Recognition of a Spore Coat U Domain by a Minibinder

A site lined by open β-strand edges poses a double chemical problem: a partner must satisfy the exposed backbone amides and carbonyls while fitting its side chains to the surface between them. The spore coat U domain-containing protein from Mesorhizobium presented such a site to a 64-residue minibinder.

Target sequence: MAQTSCSVSATGVSFGTIGILDTAVDTTGDLAVTCTSGASYTVGLNGGLANAQPTARLLADGAATITYGLYKDSARSQPWGDETVSNGTQSGTGSGQAQSFTIYGRIPAQMSPIPGVYGDTITVTVTY

Starting binder: VNPKYQILMIMASAGGPDEEEEEFLAENGAAEAESPEELERRRREMERRMREFQERMRARRAAA

A model of the two together, with the target as the first chain:
Amino acid sequence: MAQTSCSVSATGVSFGTIGILDTAVDTTGDLAVTCTSGASYTVGLNGGLANAQPTARLLADGAATITYGLYKDSARSQPWGDETVSNGTQSGTGSGQAQSFTIYGRIPAQMSPIPGVYGDTITVTVTY
Amino acid sequence: VNPKYQILMIMASAGGPDEEEEEFLAENGAAEAESPEELERRRREMERRMREFQERMRARRAAA
């Protein structure tokens, strides 16, 4: 019986400095999954601090919030979520080496936020 | 079967450049966990560090 193992690594994601939100602000992050060769796996992103839907996630600084989304694709048309979201996860097959997934982020146009540092925490789950 | 977990911070700074956010995120923006118990502990710790950072930046902004 071959033993399957996976590891995941990523760095925090920043939208940088934002000002007036009359247009969307986009960013990217990287996530690397290393699984035993041949292992099927899925990668999900939960709803964060607000337990939000993947199209309406919240960055918060106290009571103040900014709406944002995380996406699987560069066009930012396919939200990245978890198993509670239809087609929300990404899947892969392990190669024994790191496999990269880009996290596509967007703060859509919305009312400009009050000054602050806005944050969210996302749990990444690799299921194998 | 136990899933593998990673916790990530997502951040944005409103109201001007924030070199301190970049440093904070590099040091505190990700954590691993191998169990639900460890995940919860690390998540709470990461959230506490984020709140402390936010309070520090708010205080600095008020003093300016």

The binder's N-terminal strand paired with the target's backbone on both sides, along Val13 to Ile18 and along Gly116 to Tyr128, and two helices covered the neighboring surface. All structures and binding outcomes here were computed, and none was measured. Each mutant was made from the best design so far, called the template.

1. Under I10L and Q54R, predicted binding to the target was worse. On the binder's strand, Ile10 had nestled among the target's Val13, Phe15, Leu59, Tyr68 and Ile122; leucine reached Leu70 but left Phe15 and Leu59. In the second helix, Arg54 kept the glutamine's contacts and added a salt bridge to target Asp61, while elsewhere binder Gly15 lost its backbone bond to target Ile18. A poorer fit of leucine in the pocket was a plausible cause, although neither change was tested alone.

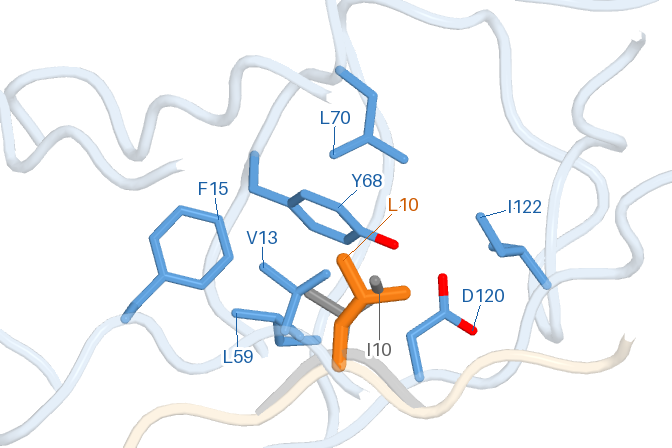
I10L is shown among target Val13, Phe15, Leu59, Tyr68, Leu70 and Ile122, with the old side chain gray, the new one orange and the target's residues blue. Dashes in these pictures mark polar contacts in a single prediction; the text counts only contacts that most of the models share.

2. Per the model, binding after L25Y and R58G moved downward relative to the template. Tyr25, in the first helix, still lay against target Gly12, Val13 and Ser14 and added hydrogen bonds to the backbone there. Gly58, in the second helix, gave up the arginine's salt bridge to target Asp61, and binder Lys4 and Gly15 lost bonds to target Cys6 and Ile18. Either the bulkier ring or glycine's tendency to loosen a helix could have been responsible.

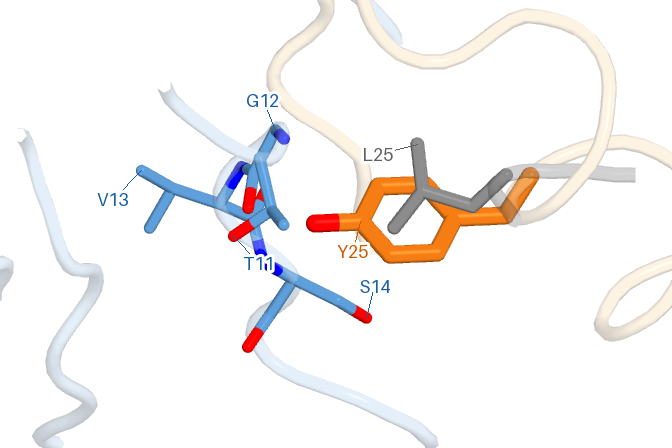
L25Y is shown beside target Thr11, Gly12, Val13 and Ser14.

3. The computed effect of N2H and E21I on binding was favorable, and this mutant became the template. Near the start of the strand, Asn2 had offered target Tyr128 only a hydrogen bond, whereas His2 both paired with its backbone and rested against it. In the first helix, Ile21 traded the glutamate's hydrogen bond to target Ser14 for nonpolar contact with Val117, and binder Glu22 took over the serine. Added packing at either position could have explained the gain.

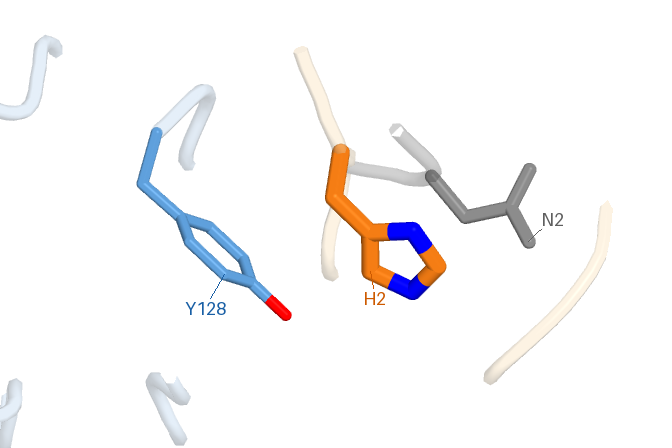
N2H is shown with target Tyr128.

4. Under L8I, modelled binding was essentially unaffected, and the template stood. Both isomers touched target Ala10, Thr11 and Val124 and kept the strand's backbone pairing with Ile122. This patch apparently accepted either branching pattern.

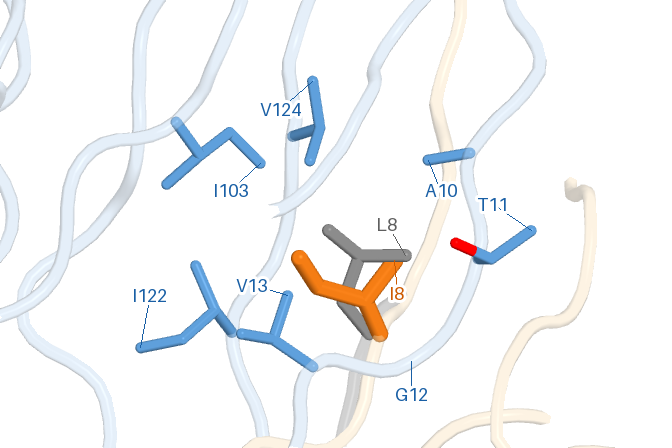
L8I is shown among target Ala10, Thr11, Ile122 and Val124.

5. After E22L and F53E, predicted binding moved neither up nor down, and neither change was kept. Leu22 could not hydrogen-bond to target Ser14 and only grazed it. Glu53, in the second helix, lost the phenylalanine's contact with target Val117, which binder Ile21 also left. These helix contacts therefore seemed dispensable.

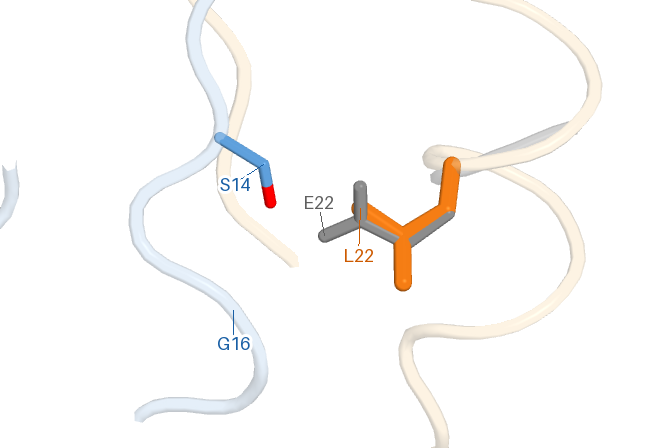
E22L is shown near target Ser14 and Gly16.

6. The effect of P3K on predicted binding was favorable, and the change joined the template. Pro3 had only skimmed the target's last strand, while Lys3 lay against Thr125 and Thr127. Lysine's long methylene chain can cover threonine methyl groups, and proline is poorly suited to a regular β-strand, so better packing or better strand geometry may have accounted for the gain.

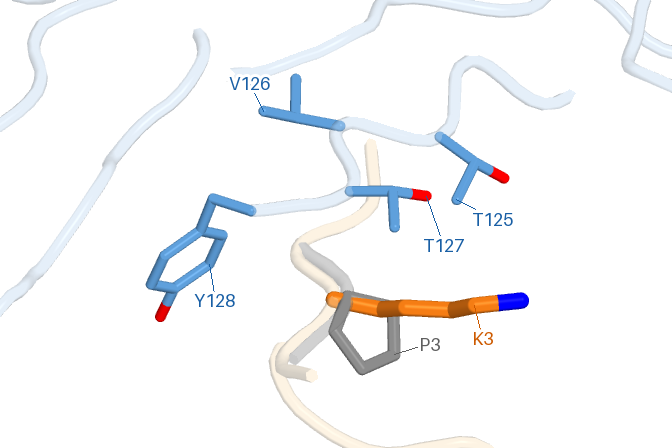
P3K is shown alongside target Thr125, Val126, Thr127 and Tyr128.

7. Under Q6L and I7P, computed binding was about the same, so the template was retained. Leu6 reproduced the glutamine's contacts with target Val8, Ser9, Ala10 and Val124, and Pro7, like isoleucine, hardly met the target. Small contact gains and losses elsewhere did not explain why a mid-strand proline was tolerated.

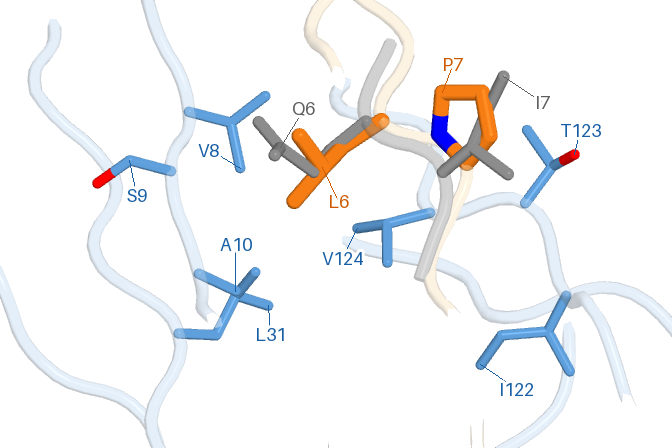
Q6L and I7P are shown with target Val8, Ser9, Ala10, Ile122, Thr123 and Val124.

8. Per the model, binding after K3Q stayed level, and lysine remained. Gln3 covered the same target threonines and added a hydrogen bond to Thr127. The earlier gain at this position thus appeared not to require a positive charge.

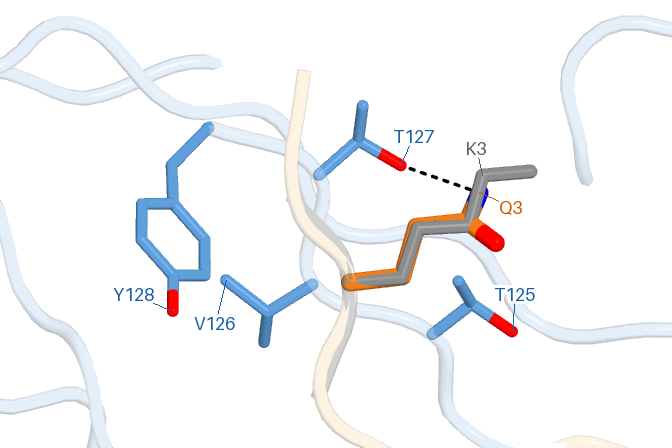
K3Q is shown beside target Thr125 through Tyr128.

9. The predicted effect of K4N and R58K was neutral, and both were set aside. Asn4 preserved the strand's bonds to the backbone of target Cys6 and Val126. Lys58 kept a positive charge but made no lasting contact with Asp61, which suggested that losing this salt bridge was not enough to explain mutant 2.

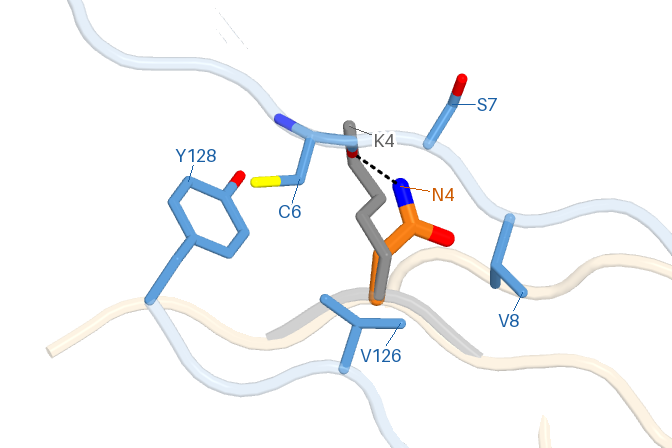
K4N is shown with target Cys6, Ser7, Val8, Val126 and Tyr128.

10. Under L39F and R58L, binding was predicted to be worse. In the second helix, Phe39 met target Thr123 as leucine had, while Leu58 lost the bridge to Asp61; binder Glu47 also ceased packing against target Thr121. Since lysine had been tolerated at position 58, positive charge there may have mattered more than the bridge itself, but the larger ring at 39 could equally have been at fault.

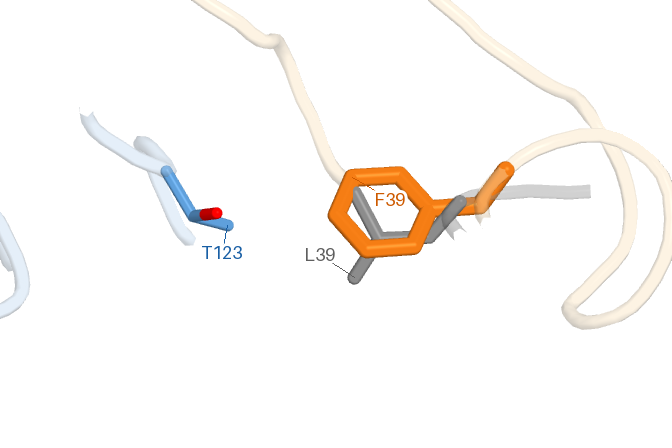
L39F is shown next to target Thr123.

11. Modelled binding after E22K moved in neither direction, leaving the template as it was. Lys22 abandoned the hydrogen bond to target Ser14 and found no other steady partner. As in mutant 5, the bond seemed to contribute little, perhaps because water could replace it.

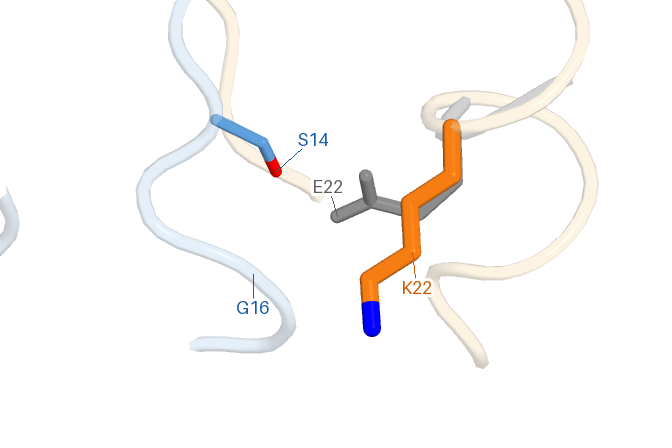
E22K is shown near target Ser14 and Gly16.

12. The computed effect of M11Y was detrimental. Tyr11 kept the strand's backbone bonds to target Val13 and Phe15 and gained contact with Val117, but binder Asp18 lost both its hydrogen bond and its packing with target Thr17. The rigid ring may have displaced the start of the first helix where flexible methionine had fitted.

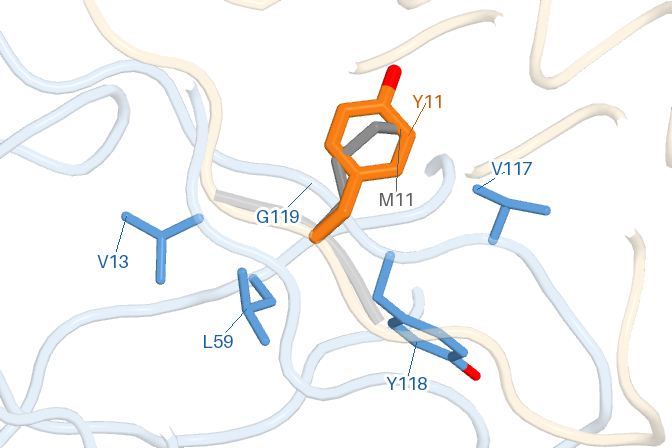
M11Y is shown among target Val13, Leu59, Val117, Tyr118 and Gly119.

13. Under V1Y, predicted binding was little altered, and valine stayed. At the binder's N-terminus, tyrosine settled against target Thr127, which valine had only brushed, but binder Lys3 lost its contact with that threonine. One contact seemingly replaced the other.

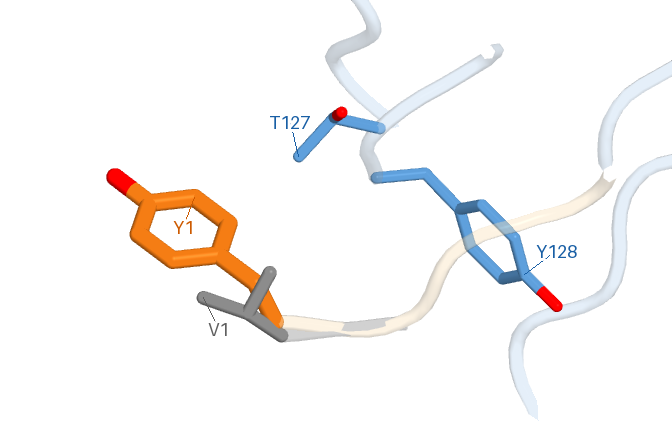
V1Y is shown with target Thr127 and Tyr128.

14. Per the model, binding after M9H and M50H moved far below that of the template. His9 kept the strand's pairing with target Val13 and added packing and a hydrogen bond at Thr121. In the second helix, His50 still touched target Gly119 but no longer Asp120, and binder Arg61 lost its salt bridge to target Asp61 and its contact with Pro115. Polar, rigid imidazoles may have packed badly where methionines had served, although the loss could not be assigned to either one.

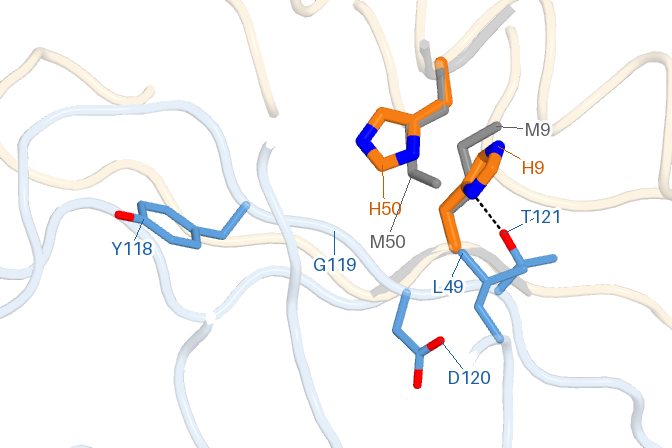
M9H and M50H are shown with target Leu49, Gly119, Asp120 and Thr121.

15. The effect of Q6M and Q54E on computed binding was neutral, and neither was carried forward. Met6 kept most of the glutamine's contacts, apart from packing against target Val124. Glu54 brought a like charge near target Asp61 and exchanged bonds to the backbone of Ala60 and Val117 for one to Gly119. New bonds from binder Arg51 to target Ala60 and Gly119 may have offset the repulsion.

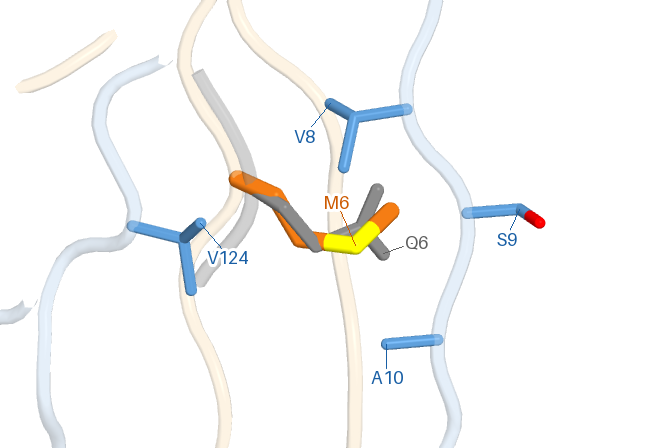
Q6M is shown beside target Val8, Ser9, Ala10 and Val124.

16. Under E47A, modelled binding was largely unaffected, and the template was unchanged. Alanine removed this second-helix position's contacts with target Leu49 and Thr121, including a hydrogen bond to the threonine. Those contacts may have done little more than repay the cost of desolvating the glutamate.

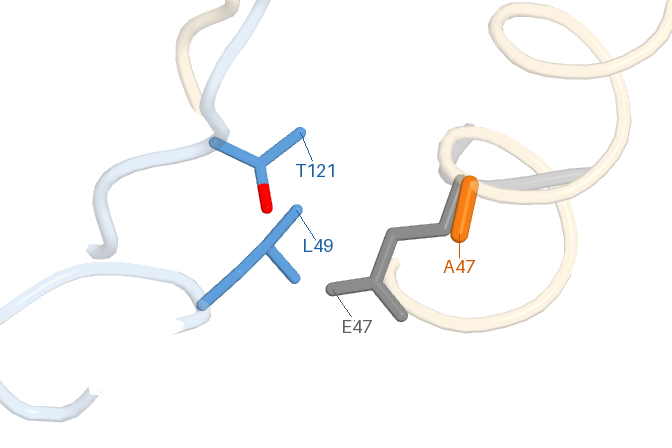
E47A is shown with target Leu49 and Thr121.

17. After K3Y and E47K, predicted binding neither rose nor fell, and the template again stood. Tyr3 covered target Thr125 and Thr127 as lysine had, while Lys47 left Thr121 and scarcely reached Leu49. Both observations agreed with the tolerance already seen at these positions.

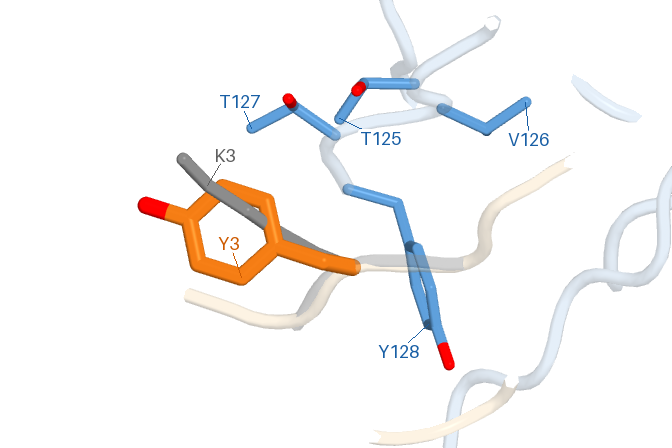
K3Y is shown alongside target Thr125 through Tyr128.

The best design was mutant 6, which carried N2H, P3K and E21I. It was predicted to bind far better than the starting binder, and its interface was modelled with confidence.

Final binder: VHKKYQILMIMASAGGPDEEIEEFLAENGAAEAESPEELERRRREMERRMREFQERMRARRAAA

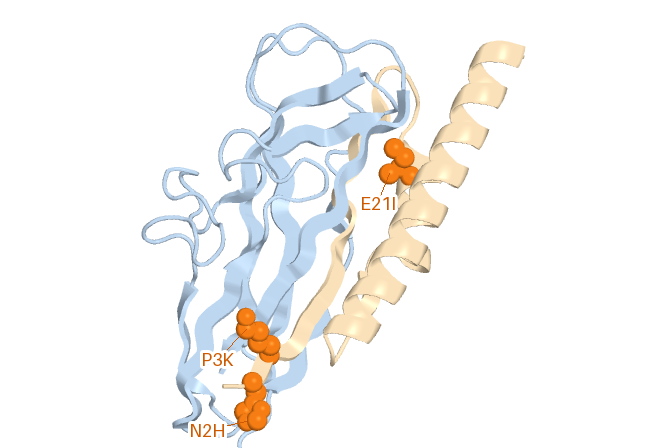
The whole final complex is shown with the target pale blue, the binder pale orange and the side chains that differ from the start as orange spheres.

The predictions favored a binder whose strand paired with the target's backbone along its length, from binder position 2 at target Tyr128 to position 14 at Gly116. On that strand they favored isoleucine at 10 in the hydrophobic pocket, leucine or isoleucine at 8, and methionine over tyrosine at 11. Position 3 was best served by a side chain long enough to cover target Thr125 and Thr127, with lysine, glutamine and tyrosine faring alike. His2 and Ile21 were favored as a pair, as were Met9 and Met50, and a positive residue at 58 near target Asp61 was a reasonable but unproven preference. Binder positions 6, 22 and 47 accepted varied chemistry.

The predictions disfavored proline at 3, tyrosine at 11 and, most strongly, histidines at 9 and 50 together. I10L with Q54R, L25Y with R58G, and L39F with R58L were also combinations to avoid. An added hydrogen bond or salt bridge did not reliably improve predicted binding, particularly when existing contacts were lost along with it.